# Reading an antibody interface on the phosphocarrier protein HPr

The most distinctive feature of this site is an arginine, a positive charge on the edge of a helix whose neighbors are mostly methionines and small residues. An antibody that settles here has to answer that charge and also cover the greasy surface beside it. The target is an HPr family phosphocarrier protein from Entomospira, and the binder is an antibody Fv, a heavy and a light variable domain. HPr proteins relay phosphate groups during bacterial sugar uptake.

Target sequence: MRSVVVKIENKEGLHARPASMIMQCASEFDSSVYLVVHQERVNAKSIMSLIGVSALYGSEVTLEIDGEDEAQAEEALKAVFASKFGEE

Starting binder, heavy then light chain: VH: QVQLVQSGGGVVQPRRSLRLSCAASGFDILLYAMHWVRQAPGKGLEWVAVISAVLGRTYYADSVKGRFTVSRDNSKNTLYLQMNSLRAEDTSVYYCAREGVVLNPSGKVGDFFDTWGQGTLVTVSS VL: QPVLTQPPSASGSPGQRVTISCSGSSSNIGRYAVNWYQQLPGTAPKLLIYSNSDRASGVPDRFSGSKSGTSASLAISGLQSEDEAVYYCAARDSSGFLAVVFGGGTKLTVL

This is the structural model for those sequences.
């Protein structure tokens, strides 16, 4: 199991488009992926679960990743957050 | 309104190359896995290739591996299929297709094609 | 060569019920959802059924899908002349990354 803190660095925060990017990226891996923010733990592979999360610019988010490909999943997800979801 | 508009087909000689284009509108091509599917005249559907959403990982049917390359240009919202070393058996109508997303609490993405392009005929003959 | 097996043809009279079978294996239908596509003459395929039994937008409820084990079935009740088309089953296959396999297609004729 891996637990890593990432930061919401795009100015519009975690709205529908970043949520879709997280879900699509996480879904390429067999490992379970959970996003923990504001003490809510949500399934990152579920667009329905991610839509309900409200994380603003500057918020810290914990990724909990567990499975055989957890290292590759962590690397890919960190890159998506670091890219600011392709937004400013 | 979600739409896929294809172009780039035609008649080519064997061992030559052709690039197909598939322009998307009404959605961001980065956020969906995109597929190519072909249909030889009078035959059924054959899956050809995929490029995954976001990460852009690719996979190919054995019949085209090493000869075809799928790619996308996110700034133009366009999917491409580069077809090299063409053979007579590659003669087909080529469709691009968008993989849909299922609203699912268990976290499964779709595995179905919810939007198809109109098809582009490629004929490989001498 | 299609990976999933469908009968090459099916037929029925208006108002009747017709079923189209689709047989696969543990690497596809046994593991993943079955989807169905309708292809009218001279047109691109159209999504008909997804996730085994869910109808795509605009598809009448006389179309229904089901799955058991490594086999699936498309049922069309109240058969109409506009249902004359080729029907394909499809599923993901574990042999490749996001790979999809199709049946050979079933040509439905309305008598």
């Amino acid at each position: 199991m891996r637990s890593v803190v990432v930061k919401i660095e795009n100015k519009e925060g975690l709205h529908a488009r970043p949520a879709s990017m997280i879900m699509q990226c996480a879904s390429e891996f067999d490992s379970s992926v959970y996003l923990v923010v504001h003490q809510e733990r949500v399934n990152a592979k579920s667009i329905m679960s991610l839509i309900g999360v409200s994380a603003l610019y500057g918020s810290e988010v914990t990724l909990e990743i567990d499975g055989e490909d957890e290292a590759q999943a962590e690397e890919a997800l960190k890159a998506v957050f670091a890219s600011k979801f392709g937004e400013e | 309104q979600v739409q896929l508009v294809q172009s780039g087909g035609g008649v080519v000689q064997p061992r030559r190359s052709l690039r197909l284009s598939c322009a998307a509108s009404g959605f961001d091509i980065l956020l969906y896995a995109m597929h190519w599917v072909r249909q030889a005249p009078g035959k059924g559907l054959e899956w050809v290739a995929v490029i995954s959403a976001v990460l852009g990982r690719t996979y190919y049917a054995d019949s085209v591996k090493g000869r075809f390359t799928v790619s996308r240009d996110n700034s133009k919202n366009t999917l491409y299929l580069q077809m090299n070393s063409l053979r007579a058996e590659d003669t087909s109508v080529y469709y691009c297709a968008r993989e849909g997303v299922v609203l699912n609490p268990s976290g499964k993405v779709g595995d179905f094609f919810d939007t198809w392009g109109q098809g582009t005929l490629v004929t490989v003959s001498s | 060569q299609p990976v999933l097996t469908q009968p090459p043809s099916a037929s029925g009279s208006p108002g009747q019920r017709v079923t189209i079978s689709c047989s696969g294996s543990s690497s596809n239908i046994g593991r993943y959802a079955v989807n169905w596509y309708q292809q009218l003459p001279g047109t691109a395929p159209k999504l008909l059924i997804y996730s085994n039994s869910d109808r795509a937008s605009g598809v009448p409820d006389r179309f229904s899908g089901s799955k058991s084990g490594t086999s699936a079935s498309l049922a069309i009740s109240g058969l109409q002349s506009e249902d004359e088309a080729v029907y394909y089953c499809a599923a993901r296959d574990s042999s490749g990354f996001l790979a999809v396999v199709f049946g050979g297609g079933t040509k439905l004729t309305v008598l």

Residues are counted sequentially along each chain. The prefixes H: and L: mark the binder's heavy and light chains, and residues without a prefix belong to the target.

The arginine is R17. In the starting model H:D28, in CDR-H1, forms a salt bridge with it. CDR-H2 lies along the helical surface: H:V54 meets M21, H:L55 covers C25, E28, F29 and A76, and H:R57 pairs with E28. H:V109 in CDR-H3 rests on S27, and L:F97 in CDR-L3 rests on E28.

Everything below, structures and outcomes alike, is computed from predicted models of the interface, not measured. Each design is compared with the baseline, the best design so far.

## 1. H:L103→Y, H:N104→Y and H:V109→H

All three substitutions fall in CDR-H3. In the baseline, H:L103 grazed I47 and M48, H:N104 grazed S46 and M48, and H:V109 sat against S27.

Computed binding went down, so the baseline stayed. H:Y103 reached M23 and I47, but H:Y104 and H:H109 held no steady contact. H:L30 and H:L31 picked up M21 and S20, while L:F97 let go of E28. The lost contacts with S27 and E28 probably outweighed the gains, though the three changes can't be separated.

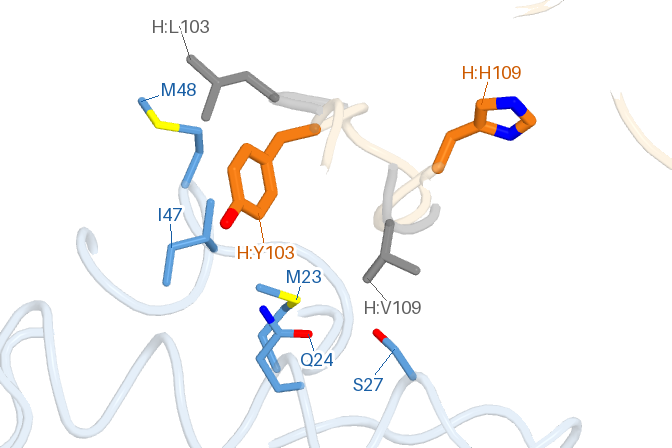
H:L103→Y and H:V109→H near M23, S27 and I47, with old side chains in gray, new ones in orange and target residues in blue. Only one of the repeated predictions is pictured each time, with dashes for its possible hydrogen bonds; the text follows the consensus of the predictions, so the two can differ.

## 2. H:V54→I and H:L55→G

These neighbors sit in CDR-H2. H:V54 touched M21, and H:L55 covered C25, E28, F29 and A76.

The result was a large drop in computed binding, and the baseline held. The model no longer placed the binder reliably, so there are no new contacts to read. Glycine has no side chain with which to cover the surface leucine had filled, which is the likelier problem, but the isoleucine came along with it.

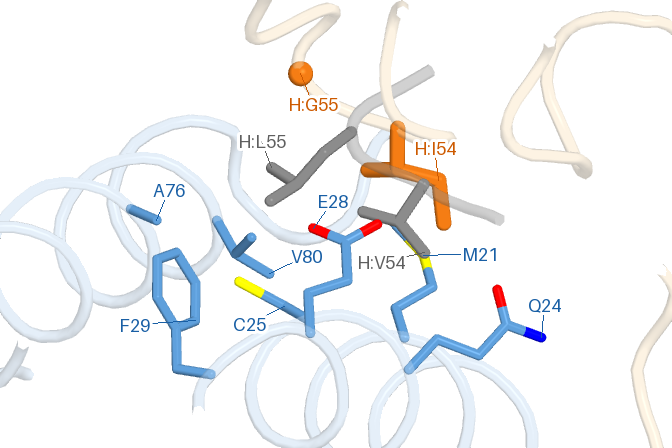
H:V54→I and H:L55→G beside M21, C25, E28, F29 and A76.

## 3. H:L30→F and H:D111→S

H:L30, in CDR-H1, only skimmed R17 and M21. H:D111, in CDR-H3, had no steady contact with the target.

Computed binding went up, and both substitutions were carried into a new baseline. H:F30 now lay against M21, perhaps because its larger ring covers more of the methionine. The whole pose also shifted: H:A53 gained a backbone hydrogen bond to E28, H:L55 moved onto V80 and off C25 and E28, H:S52 lost its hydrogen bond to E28, and L:R31 formed a salt bridge with E68. The gain can't be pinned on the phenylalanine alone.

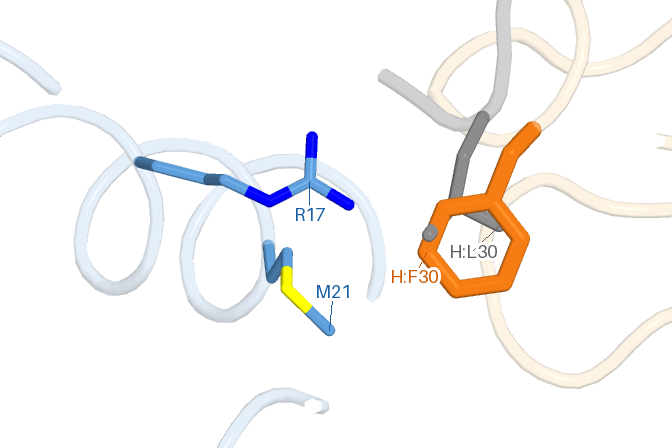
H:L30→F beside R17 and M21.

## 4. H:I29→L, H:V101→L and L:L98→F

H:I29 in CDR-H1 made no steady contact. H:V101 in CDR-H3 touched M23, and L:L98 in CDR-L3 touched E28.

Computed binding fell a long way, leaving the baseline in place. H:L101 had moved from M23 to Q24, L:F98 still met E28, and H:L29 stayed clear of the target. These contacts don't explain so large a fall.

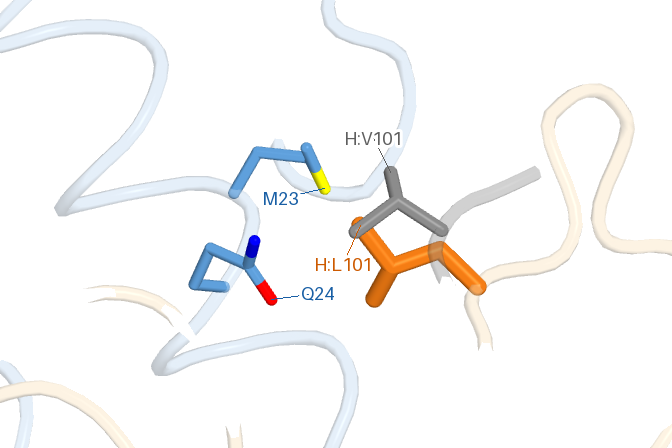
H:V101→L beside M23 and Q24.

## 5. H:D28→E, L:Y32→H and L:L98→E

H:D28 held its salt bridge with R17. L:Y32, in CDR-L1, lay against D30 and hydrogen-bonded to it, and L:L98 touched E28.

This design lost heavily in computed binding and was dropped. Its binder had no dependable position in the model. One plausible cause is the glutamate at L:98, which brings a negative charge toward the negative E28. The other two changes may have contributed.

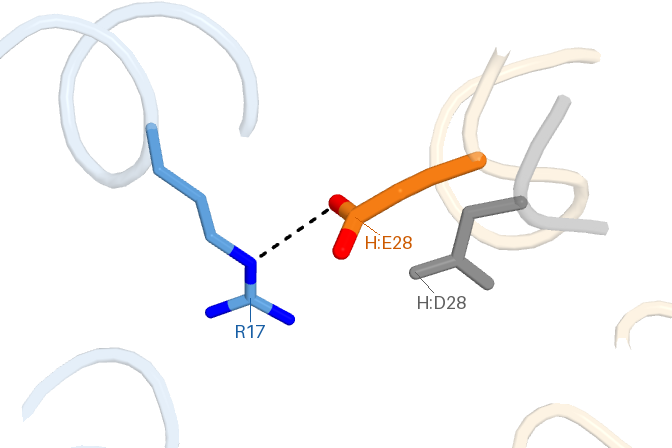
H:D28→E beside R17.

## 6. H:F30→W, H:S52→Y and H:L103→K

H:F30 lay against M21, H:S52 in CDR-H2 came close to E28 without a firm contact, and H:L103 did the same with I47.

The baseline survived again, because computed binding went down sharply. The model gave no trustworthy placement for the variant. Tryptophan and tyrosine are both bulkier than the residues they replaced and may not have fitted, but nothing here isolates either one from the lysine.

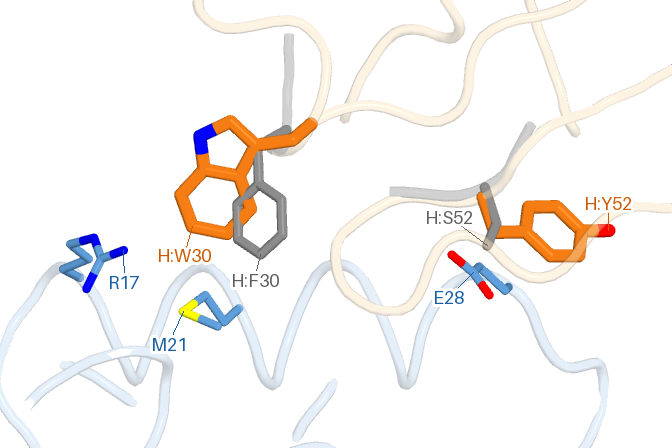
H:F30→W and H:S52→Y beside R17, M21 and E28.

## 7. H:A53→L, H:R57→G and L:Y32→H

H:A53 touched Q24 and made a backbone hydrogen bond to E28. H:R57, also in CDR-H2, skimmed Q72, E75 and A76. L:Y32 was bonded to D30.

Again there was a large loss of computed binding, and none of the three was kept. The predicted pose was too uncertain to interpret. Leucine is much larger than alanine and could have crowded the close approach at H:53, though any of the three might be to blame.

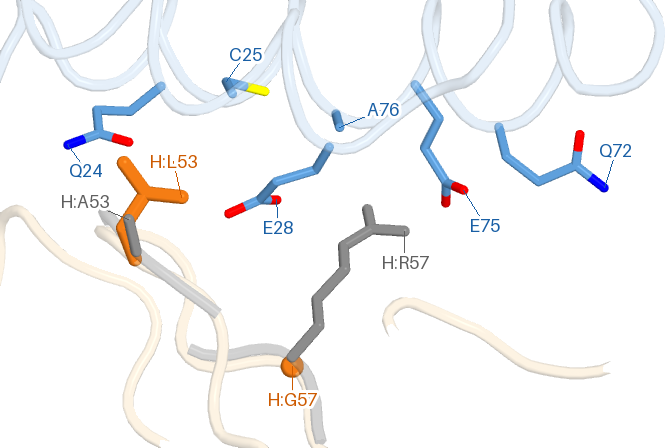
H:A53→L and H:R57→G, with the variant laid onto the earlier design's pose, near Q24, E28, E75 and A76.

## 8. H:L31→I, H:V101→T and L:Y32→F

The backbone of H:L31, in CDR-H1, hydrogen-bonded to Q24. H:V101 touched M23, and L:Y32 both covered D30 and hydrogen-bonded to it.

Computed binding dropped steeply, and the baseline was unchanged. No reliable arrangement of the two proteins came out of the model. Phenylalanine keeps tyrosine's ring but lacks the hydroxyl, so the hydrogen bond to D30 could not be kept, which may be part of the reason.

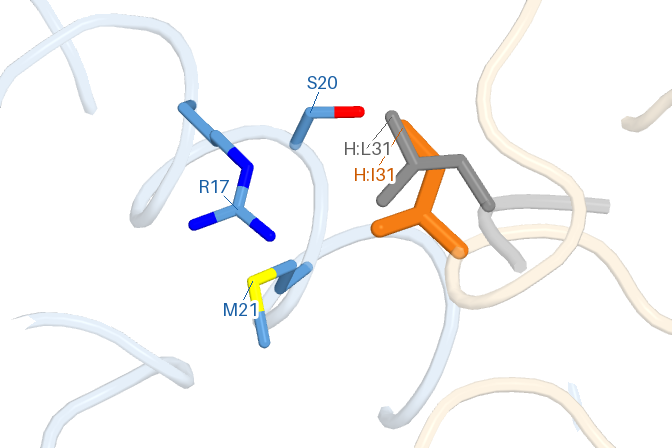
H:L31→I beside R17, S20 and M21.

## 9. H:F30→L and H:Y32→H

Both positions are in CDR-H1. H:F30 lay against M21, and H:Y32 grazed Q24.

Computed binding hardly moved, and the baseline was kept. H:L30 now only brushed R17, and H:H32 brushed Q24 much as the tyrosine had. Losing the ring's contact with M21 cost little here, unless the histidine made up for it.

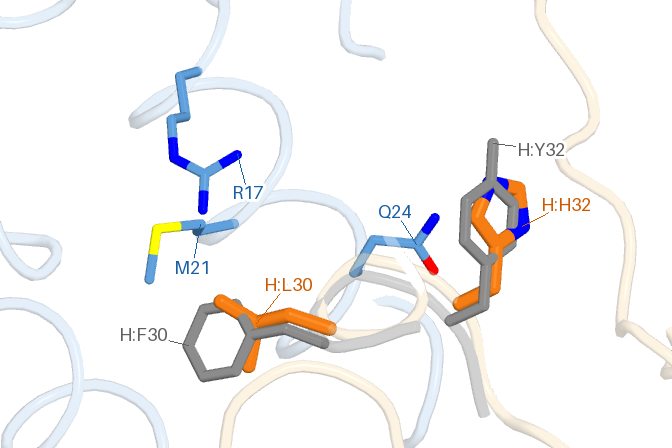
H:F30→L and H:Y32→H beside R17, M21 and Q24.

## 10. H:E99→I, H:K108→R and L:A99→S

The first two positions are in CDR-H3 and the third is in CDR-L3. None of the old residues had steady contact with the target.

Computed binding went up by a large margin, and all three substitutions joined the baseline. H:I99 and L:S99 still made no steady contact, and H:R108 only grazed N43 and K45. Nearby, H:V109 settled against S27. That single added contact seems too little to account for the size of the gain.

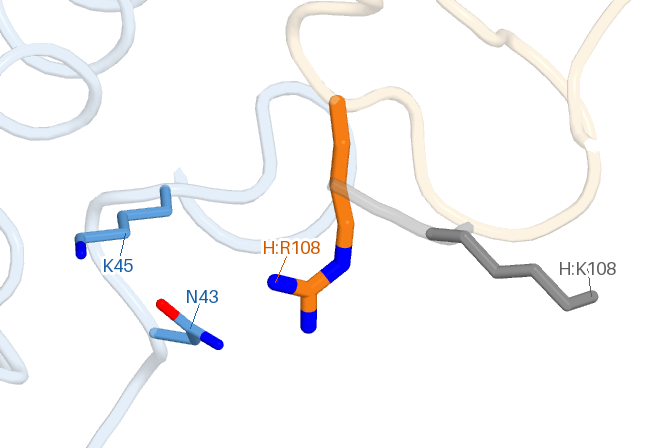
H:K108→R beside N43 and K45, with the old binder laid onto the new pose.

## 11. H:N104→D, L:D54→N and L:L98→I

H:N104 is in CDR-H3, L:D54 in CDR-L2 and L:L98 in CDR-L3. In the current baseline none of them held a steady contact.

Computed binding rose, and this design became the baseline. L:I98 now met E28, H:L103 settled on K45 and S46, and H:V109 added K45. The backbone hydrogen bond from H:L31 to Q24 was lost. The extra coverage by uncharged, greasy side chains probably helped, but the three substitutions can't be credited separately.

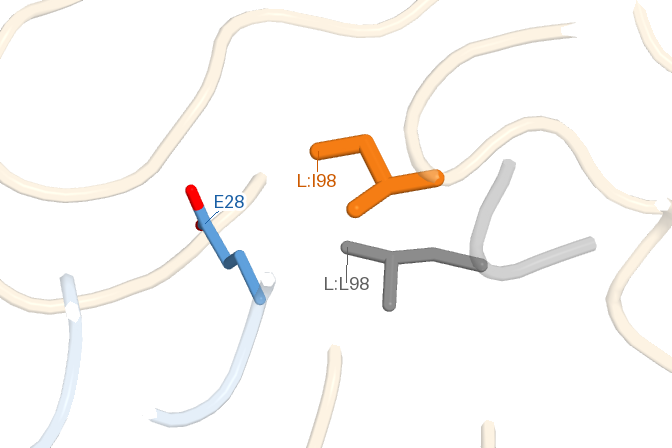
L:L98→I beside E28.

## 12. H:L55→P and H:V109→A

H:L55 now covered A76, A79 and V80, and H:V109 touched S27 and K45.

Computed binding went far down, and the baseline stood. The model could not settle on a pose. Proline and alanine are both smaller than the residues they replaced, so less of the surface would be covered at either position.

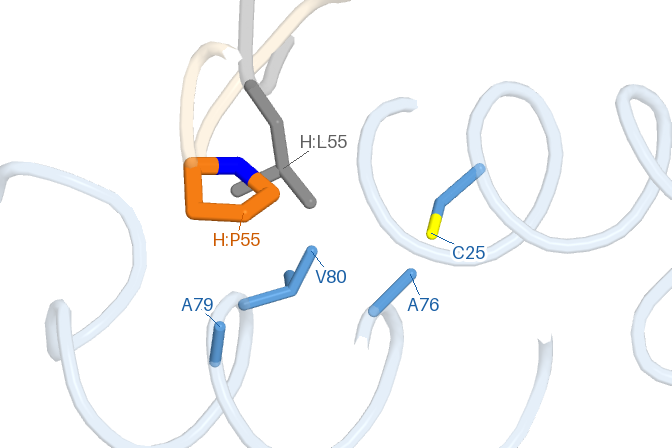
H:L55→P beside C25, A76, A79 and V80.

## 13. H:L31→V and L:F97→V

H:L31 touched S20 and M21, and L:F97 rested on E28 and F29.

The change lowered computed binding, and the baseline was retained. H:V31 kept both of its contacts, whereas L:V97 held none. H:Y32 and H:A53 each gained contact with Q24. Valine is probably too small to replace the phenylalanine ring at L:97, although the pairing leaves some doubt.

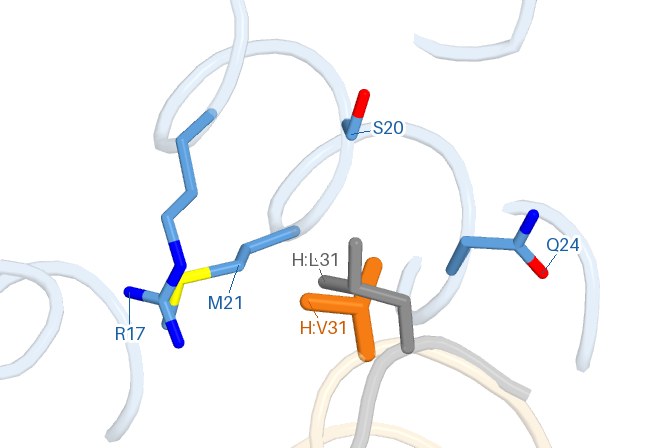
H:L31→V beside R17, S20, M21 and Q24.

## 14. H:L55→H, L:Y32→W and L:R92→I

H:L55 covered A76, A79 and V80, and L:Y32 was bonded to D30. L:R92, in CDR-L3, formed a salt bridge with D30 and a hydrogen bond to the backbone of E28.

Computed binding collapsed, so the baseline remained. The variant's position could not be predicted with any confidence. Isoleucine carries no charge and can't replace the salt bridge to D30, though the other two changes may also have hurt.

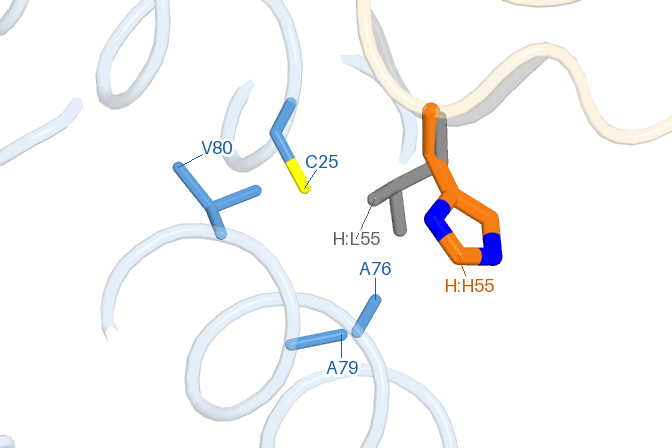
H:L55→H beside C25, A76, A79 and V80, with the variant laid onto the earlier design's pose.

## 15. H:S52→N and L:Y32→L

H:S52 grazed E28, and L:Y32 held D30 through contact and a hydrogen bond.

This pair brought a large fall in computed binding, and neither substitution was kept. The modelled pose was again unreliable. Leucine has no hydroxyl to bond with D30, a likely part of the loss, but the asparagine can't be cleared.

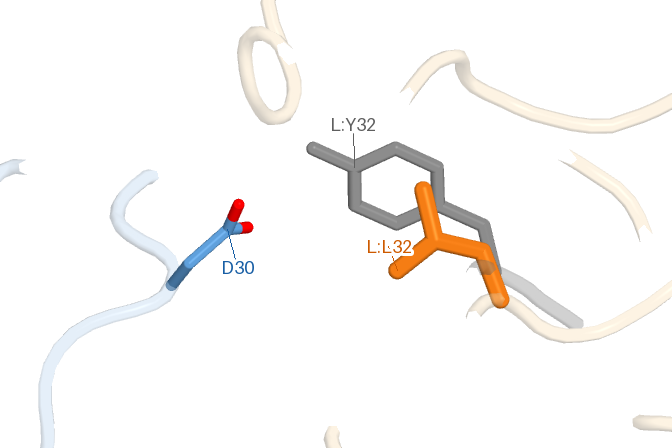
L:Y32→L beside D30, with the variant laid onto the earlier design's pose.

## 16. H:D28→Y, H:Y32→R and L:R92→M

H:D28 formed the salt bridge with R17, H:Y32 grazed Q24, and L:R92 paired with D30 and bonded to the backbone of E28.

Computed binding was far lower than the baseline's, which stayed in place. No dependable pose emerged. Two charged partners were replaced by neutral residues at once, so both salt bridges would be lost.

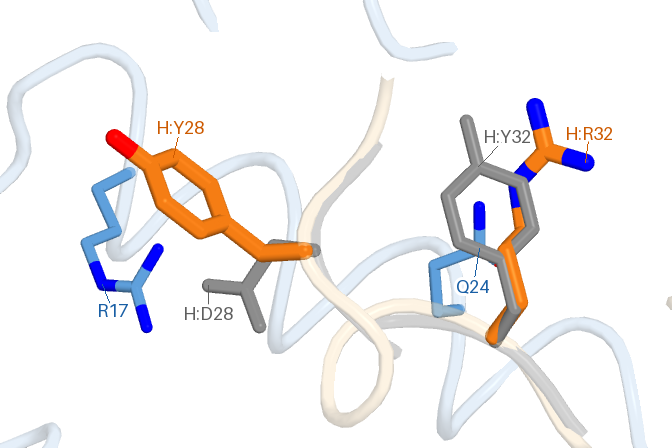
H:D28→Y and H:Y32→R beside R17 and Q24, with the variant laid onto the earlier design's pose.

## 17. H:S52→N and L:R92→V

H:S52 came near E28 without holding it. L:R92 made its salt bridge with D30 and its hydrogen bond to the backbone of E28.

The baseline was kept after another steep decline in computed binding. The model left the binder's placement unresolved. Valine is neutral and short, so it can't do the arginine's work, but the change at H:52 came with it.

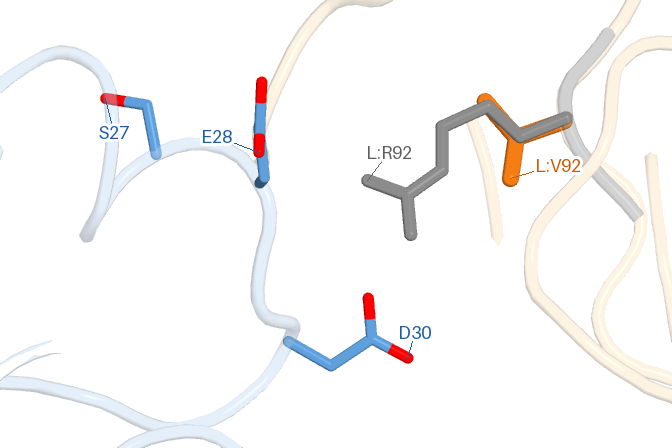
L:R92→V beside S27, E28 and D30, with the variant laid onto the earlier design's pose.

## 18. H:F30→Y, H:V54→F and H:L103→D

H:F30 and H:V54 both touched M21, and H:L103 lay on K45 and S46.

Computed binding went down by a large amount, and the baseline was not replaced. H:Y30 only skimmed M21, while H:F54 covered M21 and Q24. H:D103 touched S46 and I47 and hydrogen-bonded to the backbone of I47, and the backbone of H:P105 bonded to N43. However, H:D28 lost its salt bridge with R17, which may have cost more than the new contacts returned.

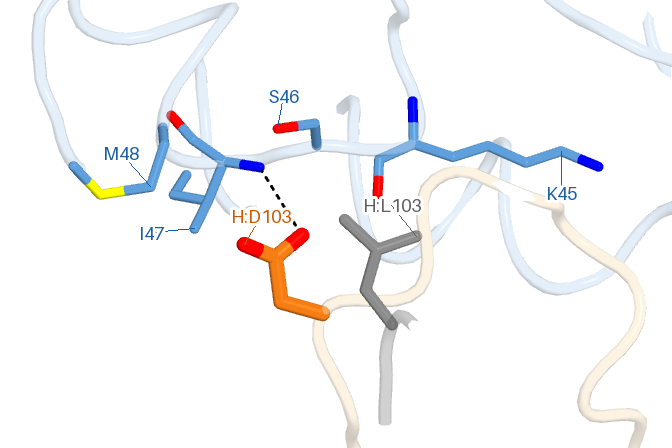
H:L103→D beside K45, S46 and I47, with the old binder laid onto the new pose.

## The best design

The best design overall is the one from the eleventh trial. Its computed binding is far above the starting design's, and it carries eight substitutions: H:L30→F, H:E99→I, H:N104→D, H:K108→R, H:D111→S, L:D54→N, L:L98→I and L:A99→S.

Final binder, heavy then light chain: VH: QVQLVQSGGGVVQPRRSLRLSCAASGFDIFLYAMHWVRQAPGKGLEWVAVISAVLGRTYYADSVKGRFTVSRDNSKNTLYLQMNSLRAEDTSVYYCARIGVVLDPSGRVGSFFDTWGQGTLVTVSS VL: QPVLTQPPSASGSPGQRVTISCSGSSSNIGRYAVNWYQQLPGTAPKLLIYSNSNRASGVPDRFSGSKSGTSASLAISGLQSEDEAVYYCAARDSSGFISVVFGGGTKLTVL

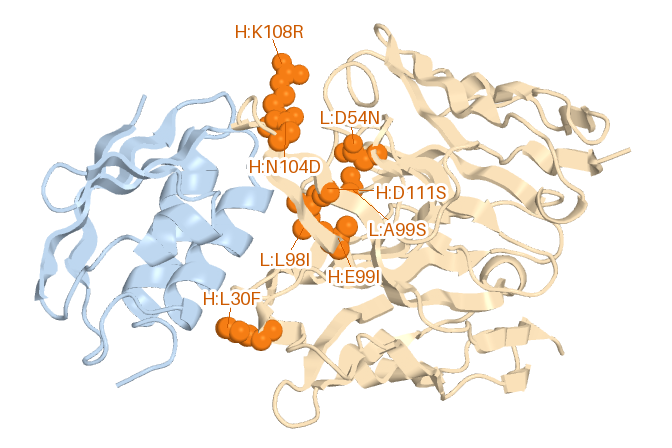
The whole final complex, with the target in pale blue, the binder in pale orange and the side chains that differ from the start as orange spheres.

## What this target wants from a binder

The predictions favor a negative charge facing R17, supplied by H:D28. Glutamate and tyrosine there both fell badly, though always with other changes. On the other side of the site, D30 calls for L:R92 and L:Y32. Every replacement of either residue came with a large predicted loss, again never alone.

Between those charges, the surface calls for hydrophobic side chains that fit. H:L55 suits A76, A79 and V80, and glycine, proline and histidine all did poorly in its place. H:V54 and H:F30 cover M21. Leucine at H:30 did about as well as phenylalanine in one pairing, so the ring is not clearly needed. L:F97 appears to need its size against E28 and F29, and L:I98 adds greasy contact with E28. In CDR-H3, H:L103 and H:V109 cover K45, S46 and S27.

The predictions advise against a negative charge at L:98, near E28, and against larger residues at H:S52 and H:A53, with the caution that none of these was tested alone. They also show the limits of counting contacts: the largest single gain came with three substitutions that barely met the target, and some designs with plenty of contacts still fared badly.